The target was the 30S ribosomal protein S9 from Chloroflexota: MNQYYEGIGRRKQSTARVRVMSGSGKFVVNEREVEEYFGRISDMESIMRPFKAIDRDRATFDVSVKVSGGGVTGQSESVRLGLSRAFVKMDETNLHVLRKEDLLTRDARVKERKKPGLKRARKAPTYTKR

The starting binder was a minibinder of 65 residues: GEDDEDENGVRLIEVYTWIDENGNWVYILIYIDKNGNERFFMVTSPTPYSLAQMRQLVREKARQQ

The two are predicted to dock like this:
């Protein structure tokens, strides 16, 4: 079965419907190549972040996007969110890296997970400095 | 603090959410299962879930394990 995974991203006044499946690197946005649609390097870098986070080459997927509304940067951010959401649906282990990179939207009604804090200047090896 | 944690340690710990193109709410519910492992599942709803509803969904999902 050639199934796809869909994620919806909304940012500012932009909305993107992103569909991801196994493929050969085809990436179209509103029926244009992604590089043609998003001419700014920063927007392309934003869109590639989810691929980098899950450590997968874009060339292993086909991606289809319908995006509307807002400005170009809002649209690229919407695509990024939609990609991230699609990737979680595709493979649940992606959730962990996508959470870490802040590529998903948290529901504030549920408290953040507590992790032992270890920040601060290095303790043991540097000798608490002072 | 999780009041709905049972003696097996099952509880909801984090949620990601958005609205899809049809106006339905989508939730990723992340929870701790009876073995202490972090797991998740995705659900959709035409209306937003309350915190209590999300916790109940997690308890039902964990029971299927």

The site on the target comprised a helical patch running from Arg85 to Arg99, an arginine-rich loop from Leu104 to Arg113, and strand residues including Glu6 and Ile8. The binder met it mainly with three strands, the first forming backbone hydrogen bonds with target Thr105 and Asp107. Every structure and outcome described here was computed rather than measured. Each trial mutated the baseline, the best design up to that point, and was compared with it.

## Trial 1: Glu38 and Met42

The binder received glutamine in place of Glu38 and histidine in place of Met42, both on its third strand. Glu38 had formed a salt bridge with target Arg99, and Met42 had rested against target Lys89. When modeled, the pair appeared to impair binding and was dropped. No reliable complex emerged, and the loss of charge could not be separated from the loss of a flexible, nonpolar contact.

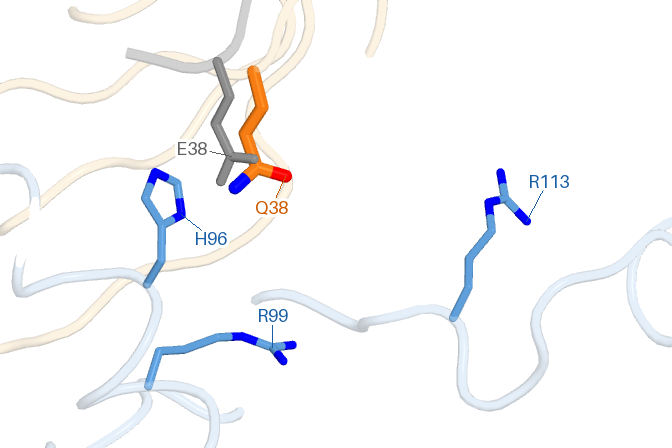
Glutamine (orange) in place of binder Glu38 (gray), with target His96, Arg99 and Arg113 (blue). These views use one predicted model apiece and draw its polar contacts as dashes; the discussion ignores those that don't recur across predictions.

## Trial 2: Tyr16 and Ser50

Next came asparagine in place of Tyr16 and aspartate in place of Ser50. From the first strand, Tyr16 had lain against target Arg99, Leu104, Thr105 and Arg106, while Ser50, in a loop, had grazed target Arg109. The pair amounted to a predicted downgrade and was discarded. The binder's position became uncertain, and either mutation could have been responsible.

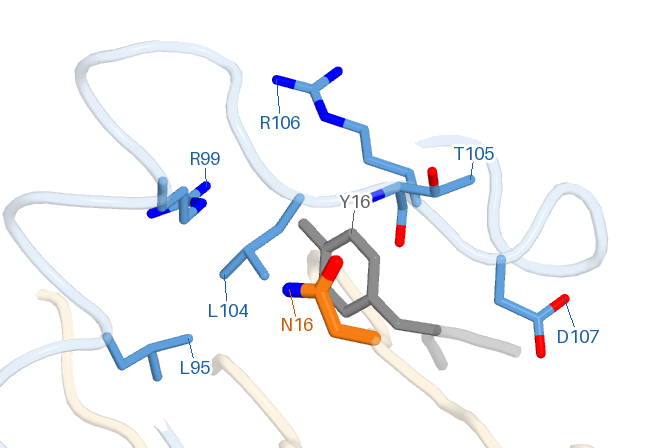
Asparagine in place of Tyr16, with target Arg99 and Leu104 through Asp107.

## Trial 3: Ile13 and Trp18

The first strand took tryptophan in place of Ile13 and glutamine in place of Trp18. Ile13 had brushed target Val110, Lys111 and Arg113, and Trp18 had leaned on target Arg85. Predicted binding diminished, so neither was kept. No dependable arrangement was found. Aromatic rings pair well with arginine, but the added bulk at position 13 could equally have caused the decline.

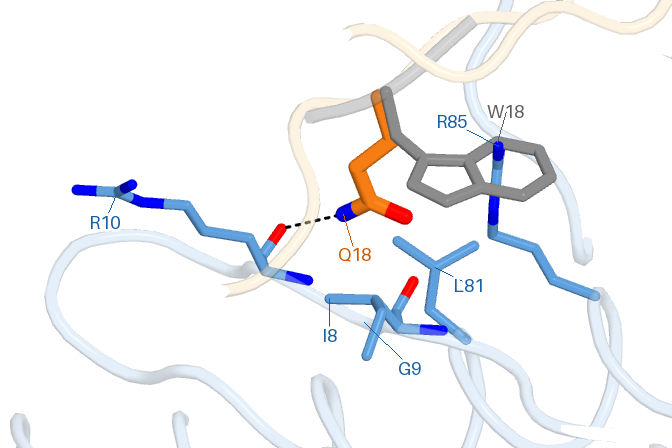
Glutamine in place of Trp18, with target Ile8, Arg10, Leu81 and Arg85.

## Trial 4: Glu14

The mutation was lysine in place of Glu14, a first-strand residue that had formed salt bridges with target Arg99 and Arg106. With lysine present, the binder underperformed the baseline in prediction and was set aside. It could not be placed with confidence, probably because a positive charge now faced two arginines.

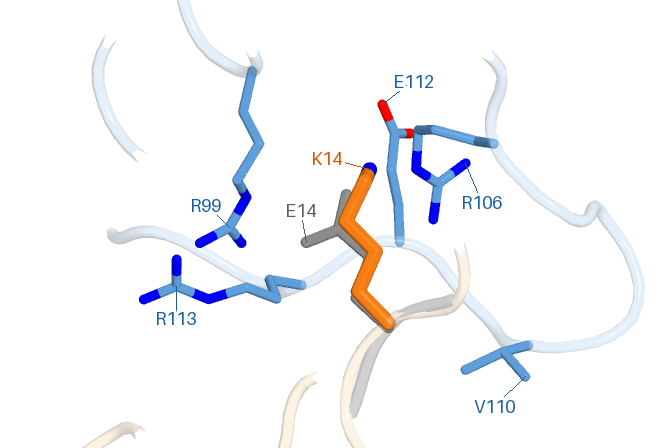
Lysine in place of Glu14, overlaid on the earlier complex, with target Arg99 and Arg106.

## Trial 5: Phe40

The third strand took histidine in place of Phe40, which had contacted Val88, Glu92 and Leu95 in the target's helical patch. The modeled mutation appeared to enhance binding and entered the baseline. His40 retained only the contact with Leu95, so packing did not explain the gain. A smaller, polar ring may have been a better neighbor for the charged Glu92.

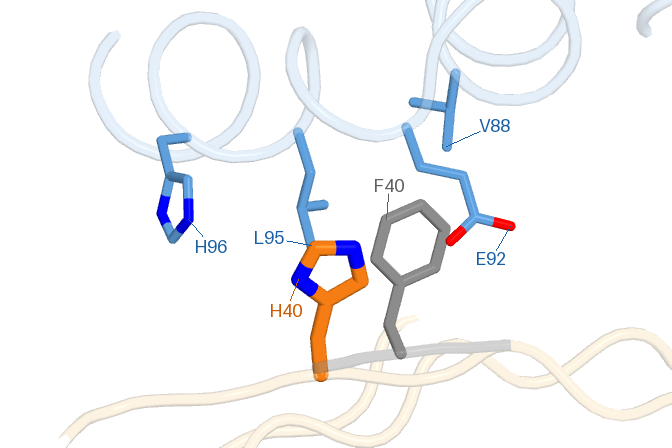
Histidine in place of Phe40, with target Val88, Glu92, Leu95 and His96.

## Trial 6: Ile30

This trial put glutamine in place of Ile30, which had reached from the second strand to target Leu95 and Arg99. It counted as a large predicted downgrade and was rejected. No credible complex remained. A polar amide was probably a poor partner for leucine and the hydrocarbon stem of arginine.

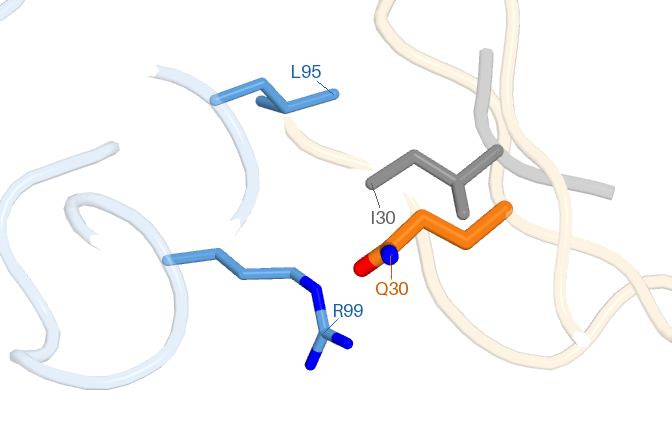
Glutamine in place of Ile30, with target Leu95 and Arg99.

## Trial 7: Tyr16

The binder carried serine in place of Tyr16, whose ring had spanned target Arg99 and Leu104 through Arg106. Computed binding diminished sharply, and tyrosine stayed. The model gave no trustworthy placement. Serine kept a hydroxyl but lacked the ring's reach and broad surface, a shortcoming it shared with the asparagine of trial 2.

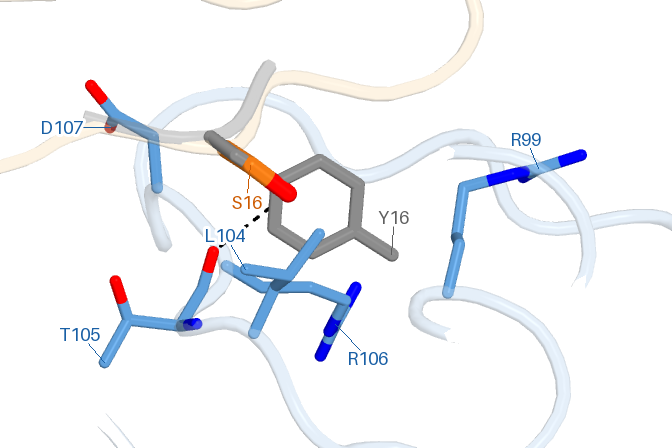
Serine in place of Tyr16, with target Arg99 and Leu104 through Asp107.

## Trial 8: Met54

The binder's helix took leucine in place of Met54, which had only skimmed target Asp107, Arg109 and Val110. With leucine, the binder roughly matched the baseline in prediction, and methionine was retained. Leu54 still skimmed Asp107 and Arg109, while binder Leu12 lost its contact with Val110. This peripheral position apparently accepted either nonpolar side chain.

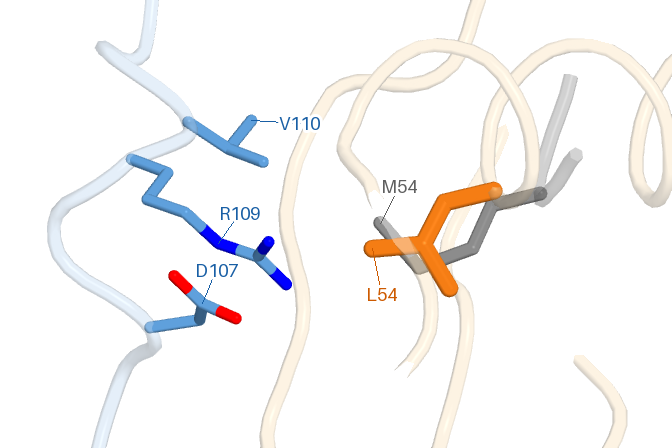
Leucine in place of Met54, with target Asp107, Arg109 and Val110.

## Trial 9: Ile30

Here the mutation was valine in place of Ile30, the residue lying against target Leu95 and Arg99. In the model it appeared to impair binding, so isoleucine remained. Val30, shorter by one carbon, scarcely reached Leu95 and no longer met Arg99. Together with the glutamine result, this suggested that the position needed length as well as hydrophobicity.

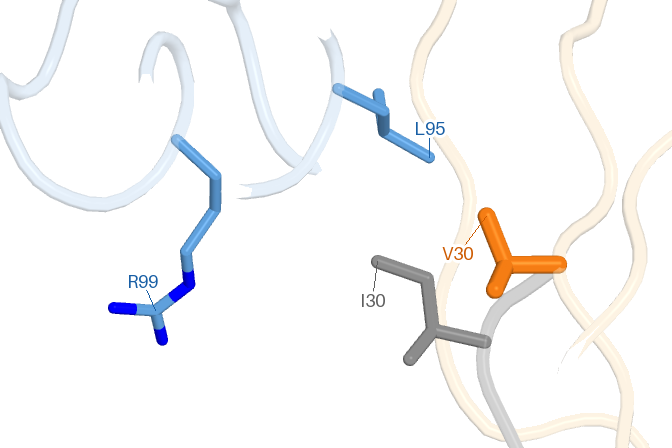
Valine in place of Ile30, with target Leu95 and Arg99.

## Trial 10: Ser50

A binder loop received glutamate in place of Ser50, which had made glancing contact with target Arg109. This was a severe predicted downgrade and was not adopted. No reliable complex formed, although an acid beside an arginine might have seemed favorable. The contacts offered no explanation.

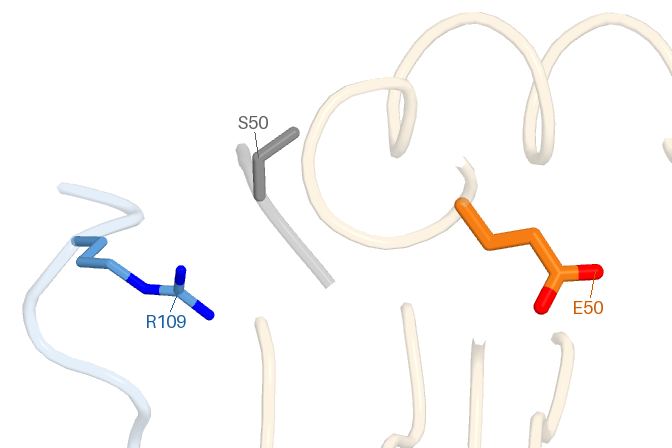
Glutamate in place of Ser50, overlaid on the earlier complex, with target Arg109.

## Trial 11: Glu14 and Tyr49

This trial combined glutamine in place of Glu14 with leucine in place of Tyr49. Glu14 had bridged target Arg99 and Arg106 while lying near the like-charged target Glu112, and the loop residue Tyr49 had made a backbone hydrogen bond to target Arg109. Predicted binding diminished, and the baseline stood. The docking was uncertain, and neither mutation could be singled out.

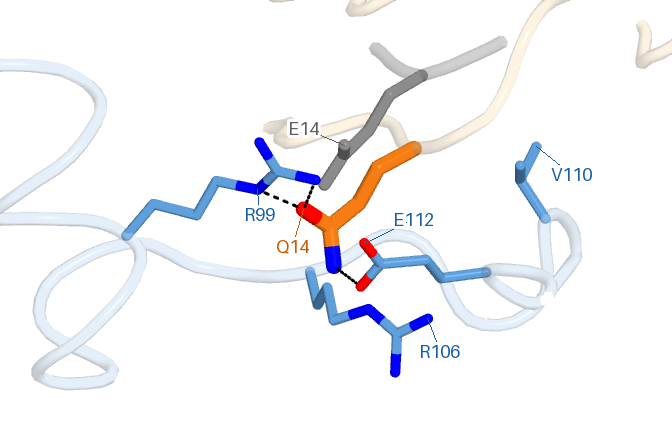
Glutamine in place of Glu14, with target Arg99, Arg106, Val110 and Glu112.

## Trial 12: Glu21

The loop after the first strand took serine in place of Glu21, which had sat close to another acid, target Glu6. With serine, the binder far outperformed the baseline in prediction and replaced it. Ser21 formed a hydrogen bond with Glu6, and binder Glu14 no longer lay close to target Glu112. Exchanging a repulsion for a hydrogen bond was the likely source of the gain.

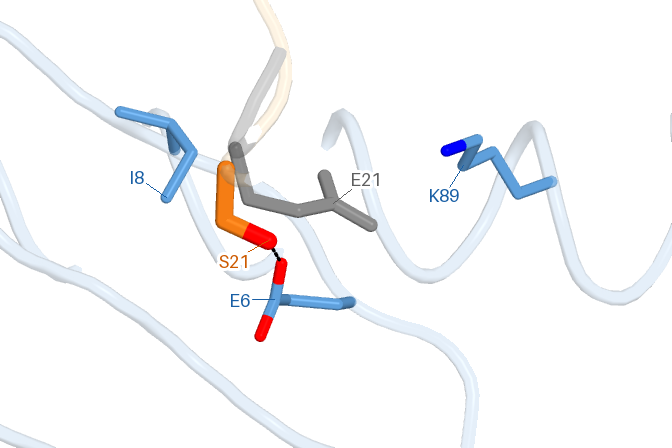
Serine in place of Glu21, with target Glu6, Ile8 and Lys89.

## Trial 13: Glu14

The binder was given isoleucine in place of Glu14, which in this baseline had formed a salt bridge with target Arg99 and rested on target Arg106. The modeled mutation appeared to leave binding about the same and was not carried forward. Ile14 lay against both arginines. Nonpolar contact apparently compensated for the salt bridge, so an acid was not essential here.

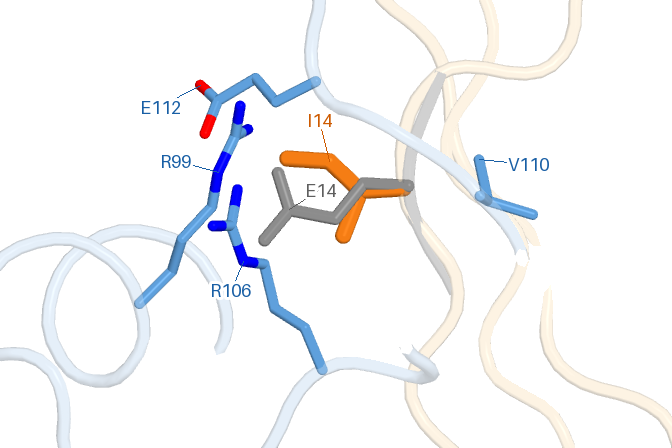
Isoleucine in place of Glu14, the earlier binder overlaid on the new complex, with target Arg99 and Arg106.

## Trial 14: Ile19 and Ser21

The mutations were aspartate in place of Ile19, on the first strand, and lysine in place of Ser21. Ile19 had made a backbone hydrogen bond to target Arg10, and Ser21 a hydrogen bond to target Glu6. Together they were a large predicted downgrade, and both were dropped. Asp19 gained a salt bridge with Arg10, but Lys21 only brushed Glu6 and target Ile8. The lost hydrogen bonds may have outweighed the new charge pair.

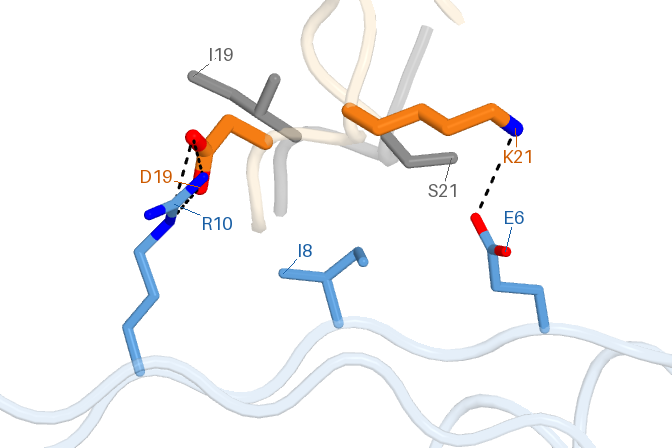
Aspartate in place of Ile19 and lysine in place of Ser21, with target Glu6, Ile8 and Arg10.

## Trial 15: Glu14

This trial placed arginine in place of Glu14, the partner of target Arg99 and Arg106. Computed binding fell steeply, and glutamate stayed. As with lysine, the binder found no convincing position. Since uncharged isoleucine had been tolerated, repulsion between positive charges was a likelier cause than the missing salt bridge.

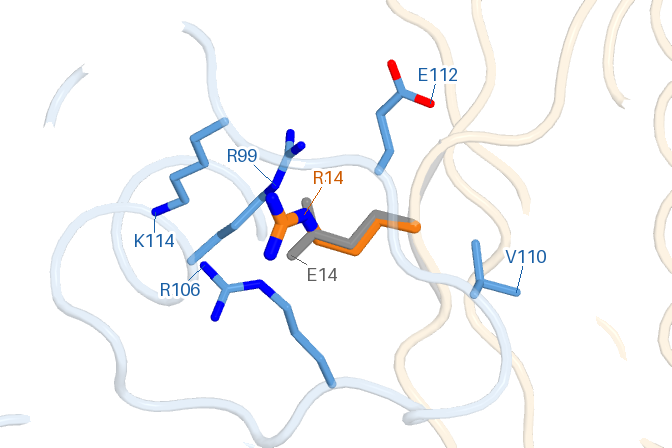
Arginine in place of Glu14, overlaid on the earlier complex, with target Arg99, Arg106 and Lys114.

## Trial 16: Met42

Histidine in place of Met42 was now tried alone. In this baseline, methionine had lightly touched target Val88 and Glu92. With histidine, the binder fell far short of the baseline in prediction and was discarded. His42 lay against Glu92 and formed a hydrogen bond with it, so the contacts did not account for the decline. A rigid, polar ring may have fitted less well than a flexible, nonpolar chain.

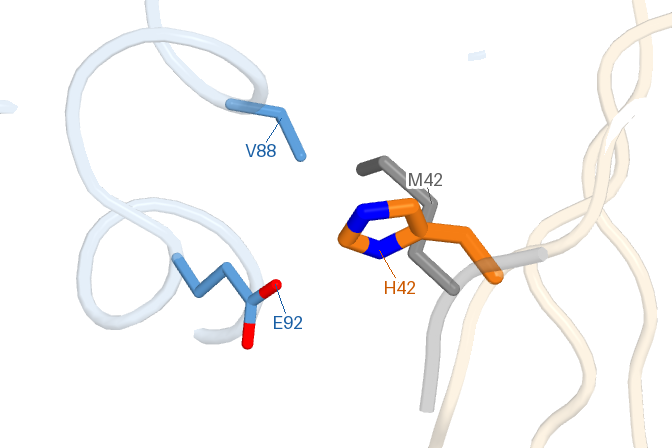
Histidine in place of Met42, with target Val88 and Glu92.

## Trial 17: His40 and Met54

The binder received phenylalanine in place of His40 and leucine in place of Met54. His40 had rested on target Leu95, and Met54 had skirted target Asp107, Arg109 and Val110. The modeled pair appeared to impair binding and was not kept. Phe40 contacted target Glu92, Leu95 and His96, while Leu54 grazed only Arg109. Because leucine alone had been neutral earlier, phenylalanine was the likelier cause, consistent with trial 5.

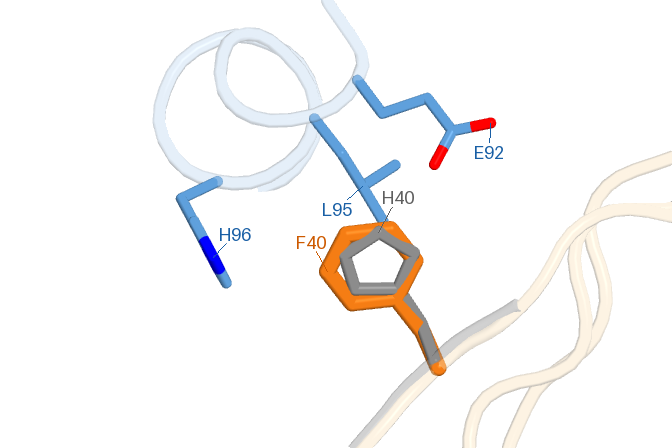
Phenylalanine in place of His40, with target Glu92, Leu95 and His96.

## Trial 18: Ile13 and Ile19

The first strand took glutamate in place of Ile13 and proline in place of Ile19. Ile13 had lain against target Glu112, and Ile19 had made its backbone hydrogen bond to target Arg10. The pair was a predicted upgrade and became part of the baseline. Glu13 rested on target Arg113, which binder Arg11 also approached, while Pro19 lost the hydrogen bond and just reached target Ile8. Glutamate may have suited the basic loop, and proline may have stiffened the strand's end, but neither was tested alone.

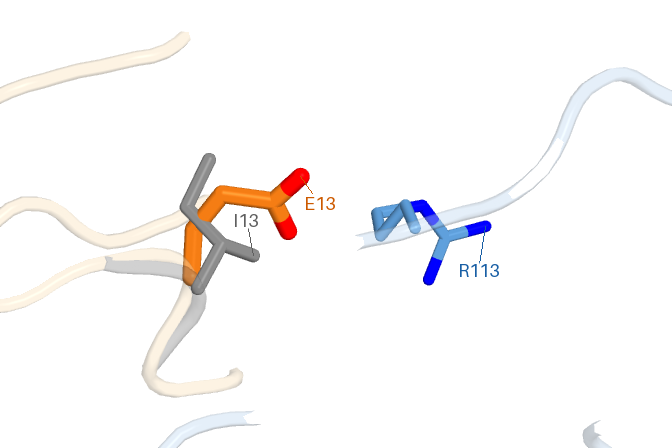
Glutamate in place of Ile13, the earlier binder overlaid on the new complex, with target Arg113.

## Trial 19: Ile28 and Leu51

The mutations were arginine in place of Ile28 and lysine in place of Leu51. From the second strand, Ile28 had contacted target Val88 and Leu95, while Leu51, in the helix, had brushed target Arg109 and Val110. Predicted binding diminished greatly, and both were rejected. No dependable complex was obtained. Either a charge against the hydrophobic patch or a lysine beside Arg109 could have been responsible.

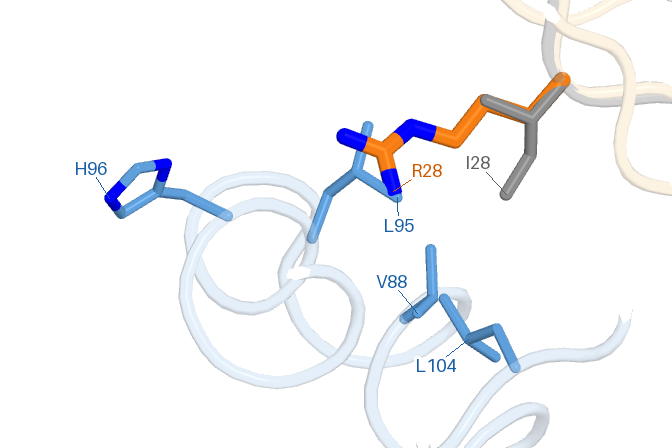
Arginine in place of Ile28, overlaid on the earlier complex, with target Val88, Leu95, His96 and Leu104.

## The resulting design

The best design came from trial 18: GEDDEDENGVRLEEVYTWPDSNGNWVYILIYIDKNGNERHFMVTSPTPYSLAQMRQLVREKARQQ

It differed from the start at Glu13, Pro19, Ser21 and His40, and its predicted binding was far better. In its confidently modeled interface, His40 also formed a hydrogen bond with target Glu92.

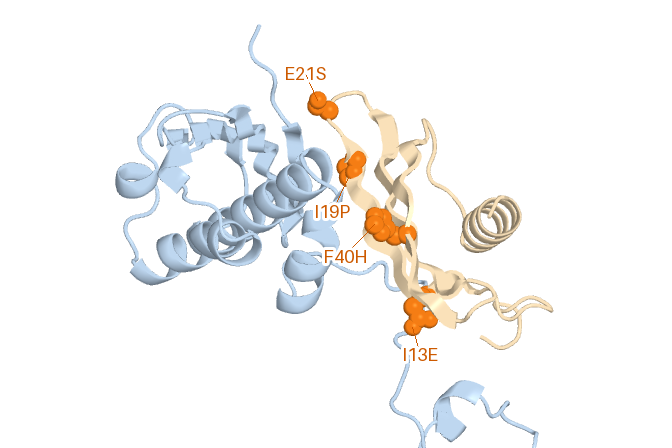
The whole complex, with the target pale blue, the binder pale orange and the mutated side chains as orange spheres.

## What the predictions favored

The predictions favored a first strand paired with the target's loop through binder Val15, with a large aromatic residue at position 16 spanning target Arg99 and Leu104 through Arg106. Against target Leu95, they preferred isoleucine at position 30 to shorter or polar residues. Binder Trp18, Ile28 and Glu38 also held their contacts, although each was mutated only in a pair.

Near the target's acids, the models favored serine at position 21, bonded to Glu6, and histidine at position 40, beside Glu92, but methionine over histidine at position 42. Position 14 accepted glutamate or isoleucine against target Arg99 and Arg106, and Glu13 and Pro19 were favored as a pair. The choices to avoid were a positive charge at position 14, glutamate at position 21 or 50, and small polar residues at position 16.